Minibinder design against a Coriobacteriales HEAT repeat domain-containing protein

Target sequence: MADTDSSQVAGLVEELSGSSRRRRQEVAHKIALAAKSSPEAVAPHAAALIDALFRPEAQTRWEVLDALSSIAGYNPNLVADAFEGAEASLFDDGSATVRLAAFVFLCKLGSSSEERSDEVWPLLDEAIQCYHGDAEYRDMLAALLGLAQGGASAATKEALAARVRFDAESGSGYMKSFSAEILQAIG

Starting binder: SELQEAFAAKVLSLDPESRKYKRVKRFAENHGYIVGPTFSAPLAREVYLTFHRIFGEEAVRDFVAGD

Co-folded model of the target and the binder:
Amino acid sequence: MADTDSSQVAGLVEELSGSSRRRRQEVAHKIALAAKSSPEAVAPHAAALIDALFRPEAQTRWEVLDALSSIAGYNPNLVADAFEGAEASLFDDGSATVRLAAFVFLCKLGSSSEERSDEVWPLLDEAIQCYHGDAEYRDMLAALLGLAQGGASAATKEALAARVRFDAESGSGYMKSFSAEILQAIG
Amino acid sequence: SELQEAFAAKVLSLDPESRKYKRVKRFAENHGYIVGPTFSAPLAREVYLTFHRIFGEEAVRDFVAGD
């Protein structure tokens, strides 16, 4: 069943700017689910989603980043303007979930073209250095594998390889295995 | 080494509210170091060893040069 009716999505998106915190969180979650199943139905609302990256509640922000990630997989041109909000979310002091969602979004955006990879890489590199050893680092490495497998530039892929090489060669557990997979994907 | 001293000097010079300071502090704490209200020079030199080992010389040079 498609919950992809454009008028239903438009109504949900309108509520992202409403006054109720609980309702913003509820509709952000519904929008993220809709974007995962039918990104083309949510994509026309990318600008409103980008604006919602500045909402105060962490769940609204991570759900919106999840929706933007689904749209990035569908048509990255529509969400390229999310860069500023994603940067702020990447260094969010209060929520590891927001930080990881931003990292995933930036990896998806960077995997879409060489130019975008060059644009996002400095932020990804900063996050790698900052969050190495965090509990969420495993999921960050999974996102970096996607970047390595996509259309990122040779320079970005070479820089990524340098950042994970020690872990791939000398690490253990997930750190070693995911890092080795990344190196293998780069070639 | 000169690079180790440059890294330590950079860390000691960083504004505690800056993103670069927060980055190196979080890295240090994730790798078993206890950072007090501020870094000490001996601590910053030890953090260099771990940072250089994991990310390599170029990452250290970029850290020192940036900002």

All structures and binding outcomes below were computational predictions, and none was measured experimentally.

Trial 1. The binder received Ile54→Val/Phe55→Tyr/Ala59→Tyr. In helix 3, Ile54 had packed against the target's His132 and Phe166, and Phe55 against its Ile128, Gln129, His132 and Arg163. Ala59, in helix 4, had grazed that arginine. The variant ranked lower than the starting parent sequence and could not be placed reliably. A shorter side chain at 54 and added bulk at 55 and 59 may have spoiled the fit.

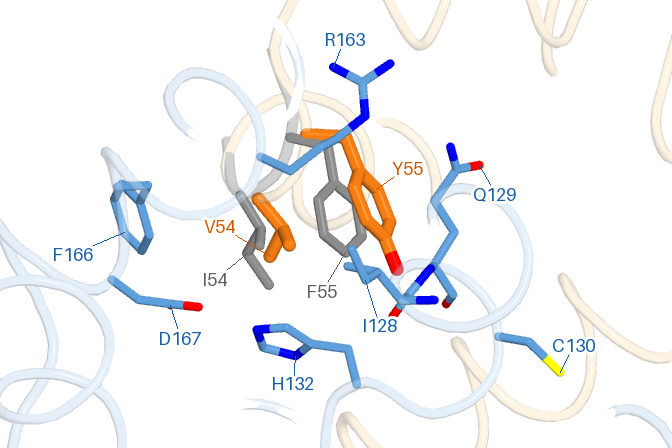
Phe55→Tyr and Ile54→Val overlaid on the parent's pose near target Ile128, His132 and Phe166, with old side chains gray, new ones orange and target residues blue. These views use one predicted model apiece and draw its polar contacts as dashes; the text follows the consensus of the predictions, so the two can differ.

Trial 2. Phe55→Ser/Ala59→Asp replaced the ring lying against the target's Ile128 and His132 and the alanine near its Arg163. Binding was predicted to be weaker, and the model settled on no clear arrangement. Serine probably left uncovered much of the surface that phenylalanine had buried.

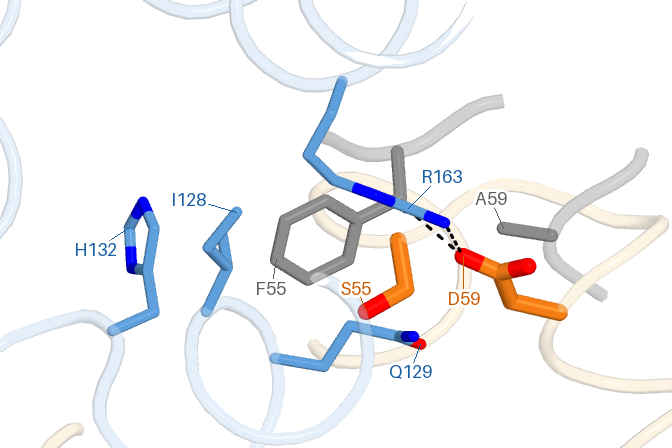
Phe55→Ser and Ala59→Asp beside target Ile128, Gln129, His132 and Arg163.

Trial 3. Asn30→Tyr/Phe55→Glu changed the same ring and an asparagine in helix 2. Asn30 had rested on the target's Gly133 and hydrogen-bonded to its His132 backbone and Asp134. The pair was computed to be unfavorable, with an uncertain binding position. Tyrosine may have been too long for those bonds, and burying glutamate's charge would likely be costly.

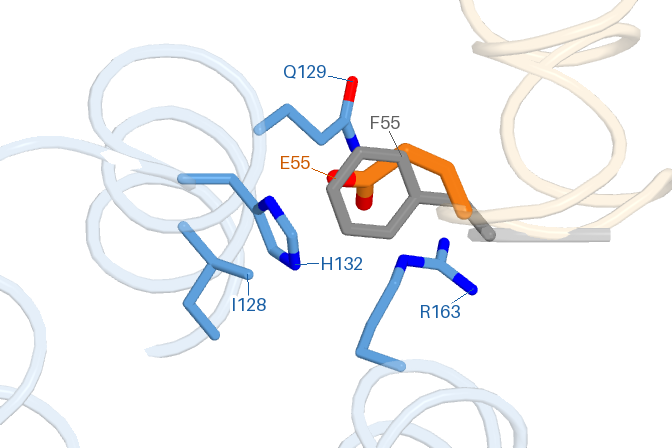
Phe55→Glu overlaid on the parent's pose near target Ile128, Gln129, His132 and Arg163.

Trial 4. The replacements were Arg26→Phe/Phe55→Ile/Ala59→Pro. Besides the Phe55 and Ala59 contacts, these involved Arg26 of helix 2, which had packed on the target's Cys130 and Tyr131 and formed a salt bridge with its Asp134, despite the like charge of target Arg99 nearby. This design ranked lower and yielded no dependable complex. Possible causes included removing Arg26's charge, losing the flat ring at 55 and straining helix 4 with proline.

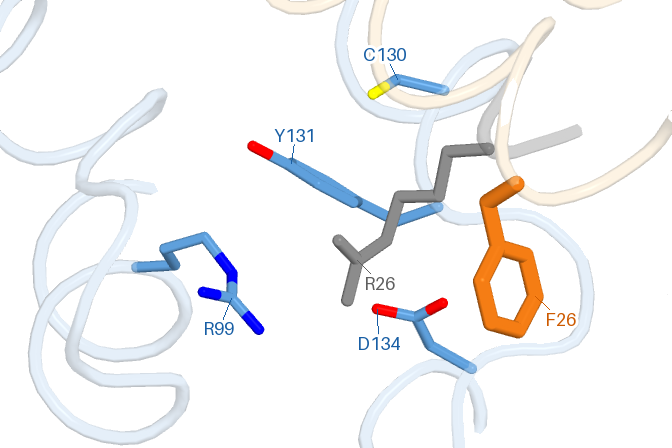
Arg26→Phe overlaid on the parent's pose near target Arg99, Cys130, Tyr131 and Asp134.

Trial 5. Asn30→Thr/Phe51→Thr altered the hydrogen-bonding partner of the target's His132–Asp134 loop and a helix 3 ring that had leaned on target Gln129. The variant was predicted to bind more weakly, and its placement was unresolved. Threonine, short and branched, perhaps matched neither asparagine's bonding geometry nor phenylalanine's reach.

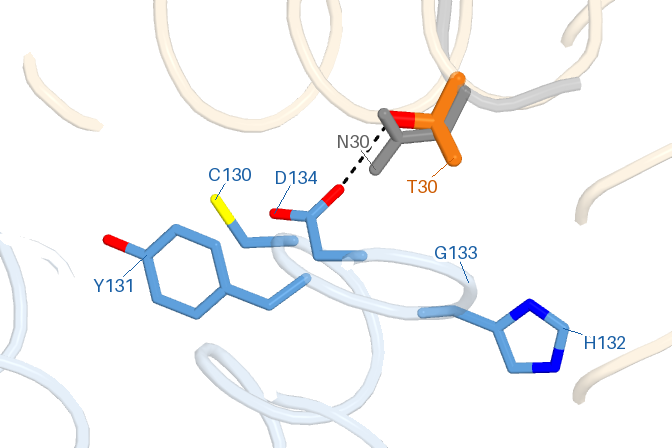
Asn30→Thr beside target His132, Gly133 and Asp134.

Trial 6. In Phe27→Pro/Ala59→Val, the old phenylalanine, in helix 2, had packed on the target's His132, while the alanine had only brushed its Arg163. The result ranked below the parent sequence, without a trustworthy binding geometry. Proline was the likelier cause, since it removed an aromatic ring and cannot donate a helix's backbone hydrogen bond.

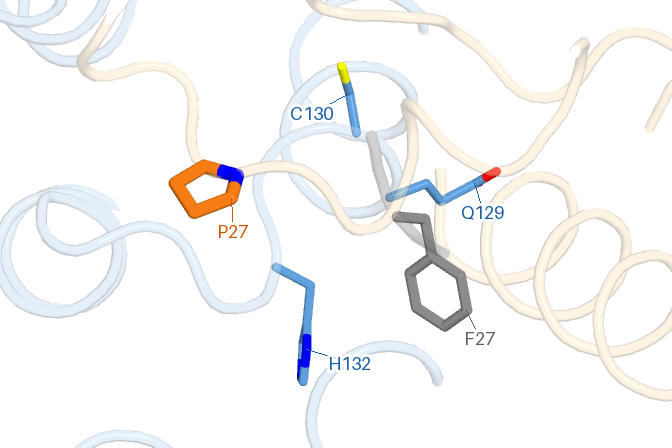
Phe27→Pro overlaid on the parent's pose near target Gln129, Cys130 and His132.

Trial 7. Next came Arg23→Tyr/Arg26→Asn/Phe55→Gln. Arg23, in helix 2, had lain along the target's Glu126, Gln129 and Cys130, Arg26 had paired with its Asp134, and Phe55 had covered its Ile128. The combination was computed to be unfavorable, and no convincing complex emerged. Removing positive charges near acidic target residues may have compounded the loss of hydrophobic packing.

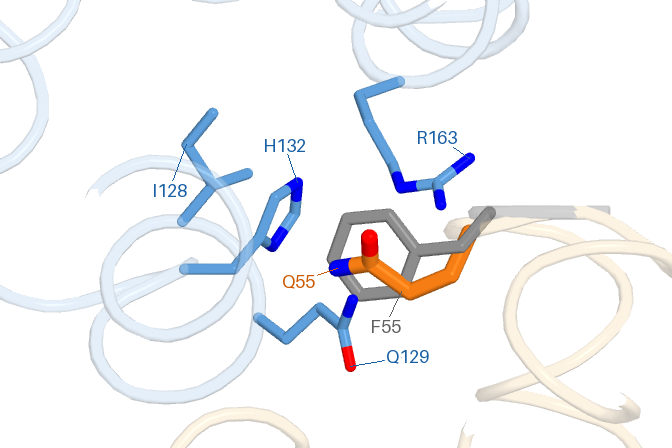
Phe55→Gln overlaid on the parent's pose near target Ile128, Gln129, His132 and Arg163.

Trial 8. Arg19→Lys/Phe55→Thr paired another change to the Phe55 ring with one in helix 2, where Arg19 had formed salt bridges with the target's Glu87 and Glu126 and packed on its Phe91. Weaker binding was predicted, with the binder's position left in doubt. Lysine kept the charge but lacked arginine's broad, flat tip, although the small threonine alone could have explained the result.

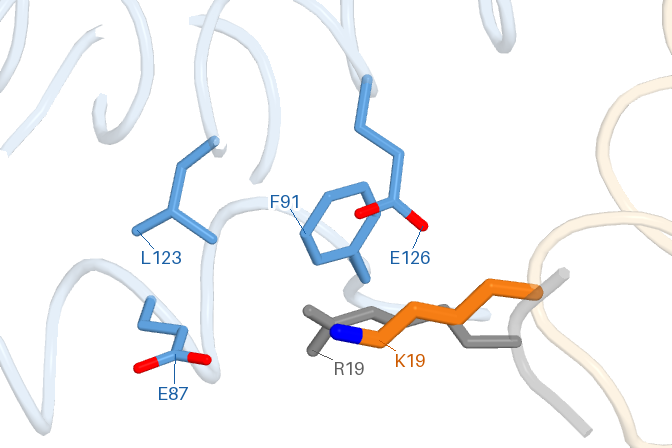
Arg19→Lys beside target Glu87, Phe91, Leu123 and Glu126.

Trial 9. The binder received Phe51→Tyr/Asp62→Tyr. Phe51 had packed on the target's Gln129, and Asp62, in helix 4, had made marginal contact with its Arg163. The variant ranked higher and became the parent sequence. Tyr51 kept the packing and added a hydrogen bond to Gln129, while Tyr62 made no lasting target contact. Binder Glu58 also gained a salt bridge with Arg163. Adding a hydroxyl while keeping the ring plausibly suited glutamine's amide, but neither replacement was tested alone.

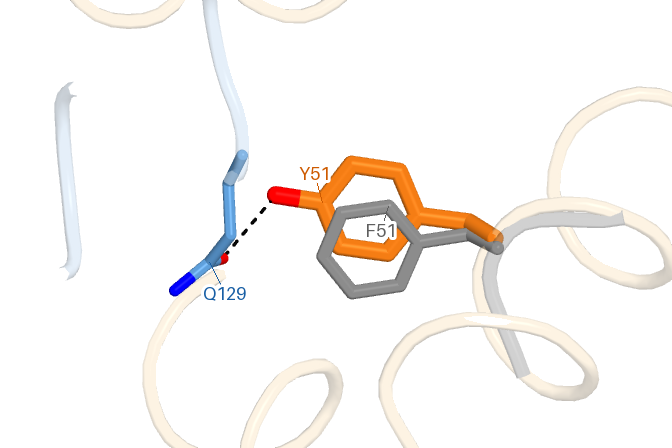
Phe51→Tyr beside target Gln129.

Trial 10. Asn30→Lys/Tyr51→Met/Phe55→Ala changed the residues contacting the target's His132–Asp134 loop, Gln129 and Ile128, respectively. In this parent, the Phe55 backbone had also hydrogen-bonded to target Arg163. Predicted binding was much weaker, and the binder found no well-defined position. Losing both rings along with the asparagine and tyrosine hydrogen bonds probably removed too much of the interface.

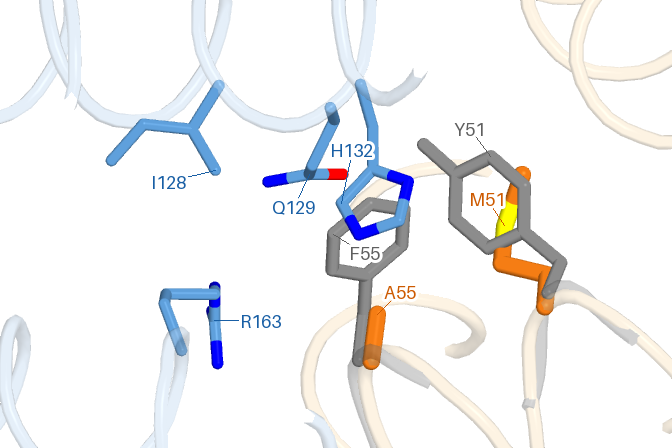
Phe55→Ala and Tyr51→Met overlaid on the parent's pose near target Ile128, Gln129, His132 and Arg163.

Trial 11. Arg19→Tyr/Arg53→Ile/Phe55→Thr replaced the arginine bridging target Glu87 and Glu126, a helix 3 arginine resting on target Phe166, and the ring over target Ile128. The design ranked far lower and gave no reliable complex. Tyrosine could not form salt bridges, and the shorter residues at 53 and 55 likely covered less surface.

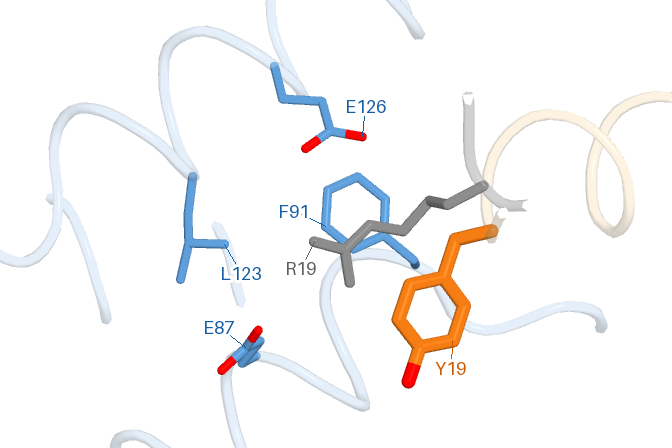
Arg19→Tyr beside target Glu87, Phe91, Leu123 and Glu126.

Trial 12. His31→Gln/Phe55→Trp changed two neighbors of the target's His132. His31, in helix 2, had both packed against it and hydrogen-bonded to it, while Phe55 had packed on it from helix 3. The pair was computed to be strongly unfavorable, leaving the placement uncertain. Glutamine lacked histidine's ring, and tryptophan may have been too large for a site that fitted phenylalanine.

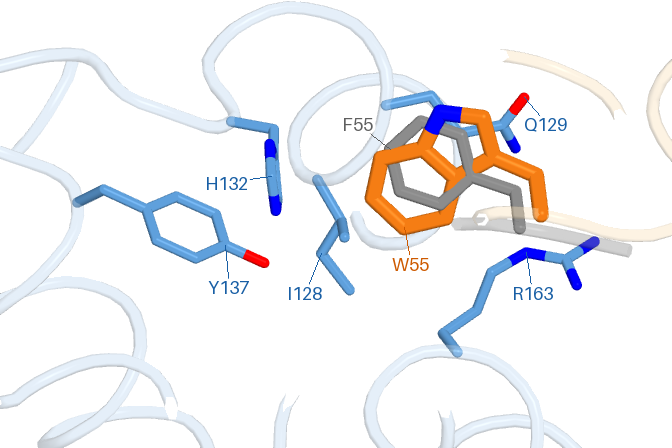
Phe55→Trp beside target Ile128, Gln129, His132, Tyr137 and Arg163.

Trial 13. The replacements were Tyr33→Phe/Gly36→Glu/Ala59→Val. The first two positions lay in a binder loop without steady target contacts, and Ala59 had skimmed the target's Gln129 and Arg163. This variant was predicted to bind more tightly and was carried forward. Val59 packed against both residues, while the loop replacements stayed clear of the target. Binder Phe27 regained packing on His132, but Phe55 and Glu58 lost their contacts with Arg163. Valine may have filled spare room, though the loop could also have contributed. Its presence here supported blaming proline in trial 6.

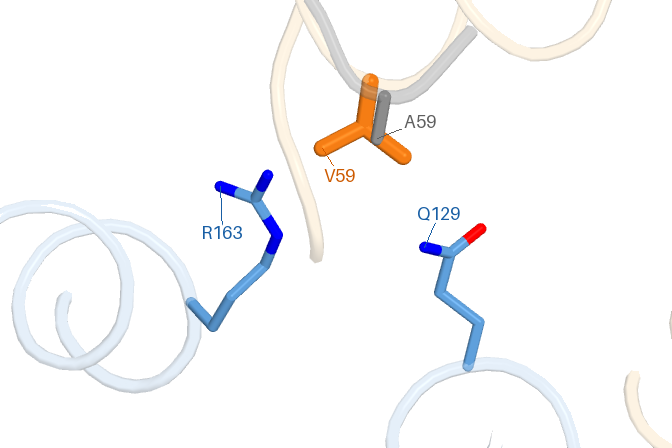
Ala59→Val beside target Gln129 and Arg163.

Trial 14. Arg19→Tyr/Arg23→Lys/Asn30→Tyr ran along helix 2, where the arginines had both contacted target Glu126 and the asparagine had bonded to the target's His132 backbone and Asp134. The variant fell far below the parent sequence in rank, with no credible binding arrangement. Phe55 was intact, which suggested that it could not compensate for disrupting this helix's polar contacts.

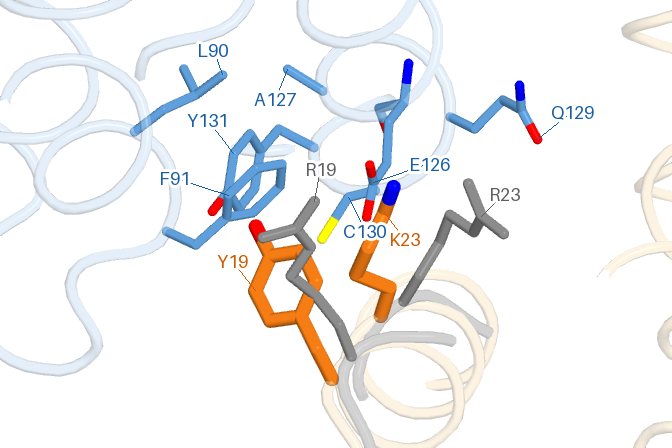
Arg19→Tyr and Arg23→Lys overlaid on the parent's pose near target Phe91, Glu126, Gln129 and Cys130.

Trial 15. Arg19→Met/Asn30→Asp/Phe55→Asp altered the partners of the target's Glu87 and Glu126, its His132–Asp134 loop, and its Ile128 patch. Much weaker binding was predicted, and the complex was poorly defined. Methionine offered the glutamates no charge, Asp30 could have repelled target Asp134, and Asp55 was likely ill suited to burial.

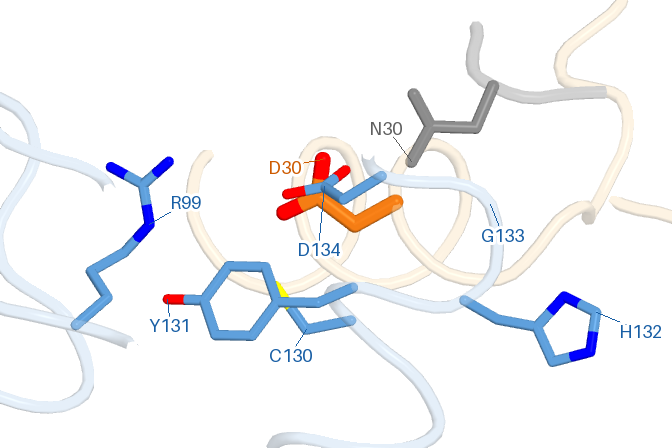
Asn30→Asp overlaid on the parent's pose near target His132, Gly133 and Asp134.

Trial 16. In Arg26→Trp/Arg53→Tyr, Arg26 had packed on target Cys130 and Tyr131 and paired with target Asp134, while Arg53 had lain on target Phe166. The replacements were computed to be highly unfavorable. Both new rings kept the packing partners, but the salt bridge disappeared, as did binder Asn30's hydrogen bond to Asp134 and binder Val59's packing on Gln129. Losing the bonds to Asp134 probably outweighed any relief of repulsion from target Arg99.

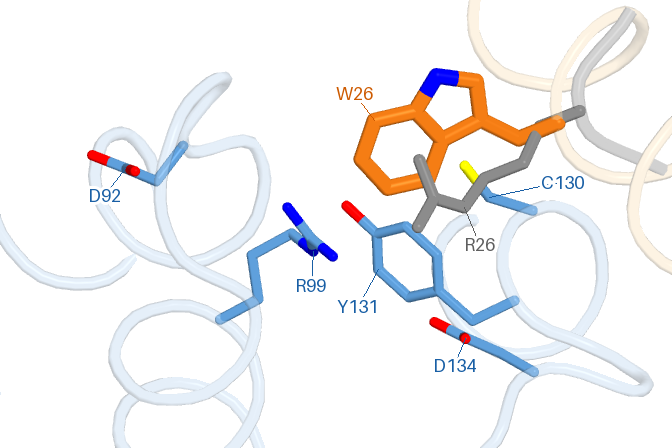
Arg26→Trp beside target Arg99, Cys130, Tyr131 and Asp134.

Trial 17. Ile34→Lys/Gly66→Ser/Asp67→Gln changed a binder loop residue and the two C-terminal residues, none of which had touched the target consistently. The design ranked far higher and became the parent sequence. The new residues made no steady contacts either, so contacts did not explain the gain. An effect on the binder's fold or its added positive charge facing an acidic target was possible.

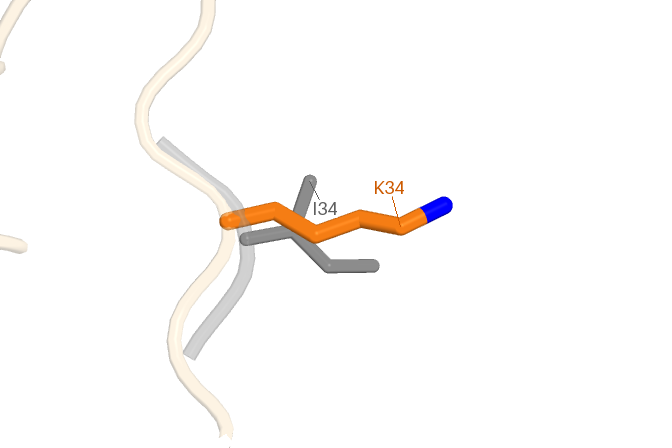
Ile34→Lys, with no target residue close enough to be drawn.

The trial 17 design was the best overall, ranking far above the start with a confidently predicted interface. It carried the replacements from trials 9, 13 and 17.

Final binder: SELQEAFAAKVLSLDPESRKYKRVKRFAENHGFKVEPTFSAPLAREVYLTYHRIFGEEVVRYFVASQ

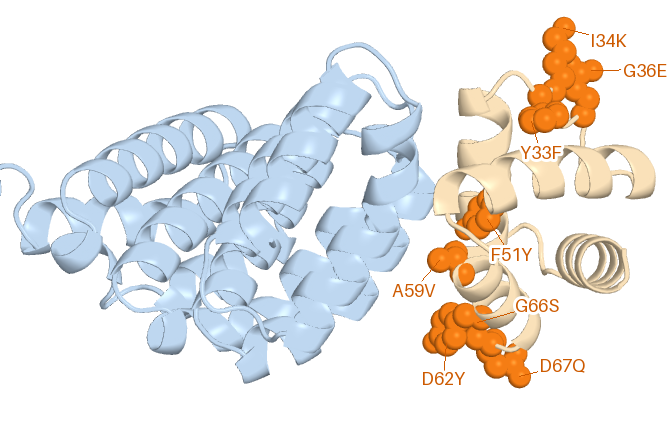
The final complex, with the target pale blue, the binder pale orange and side chains that differ from the start as orange spheres.

Against this target, the predictions favored long, positively charged side chains along binder helix 2. Arg19 paired with target Glu87 and Glu126, Lys22 with Asp93, and Arg26 with Asp134, while Arg23 packed along Glu126, Gln129 and Cys130. Position 30 suited a small neutral amide, asparagine, bonding to the target's His132 backbone and Asp134.

Around target His132, the predictions favored rings and hydrophobic packing from binder Phe27, His31, Ile54 and Phe55, with Arg53 and Ile54 covering target Phe166. Target Gln129 accommodated a hydrogen-bonding tyrosine at binder position 51 and a compact valine at 59.

The predictions argued against helical prolines and against replacing Arg19, Arg26, Asn30 or Phe55. Every variant lacking Phe55 ranked lower, whether its substitute was smaller, larger, polar or charged. Because replacements always came in groups, these preferences remained inferences. Each gain kept those residues intact, and the largest came from changes outside the contact surface.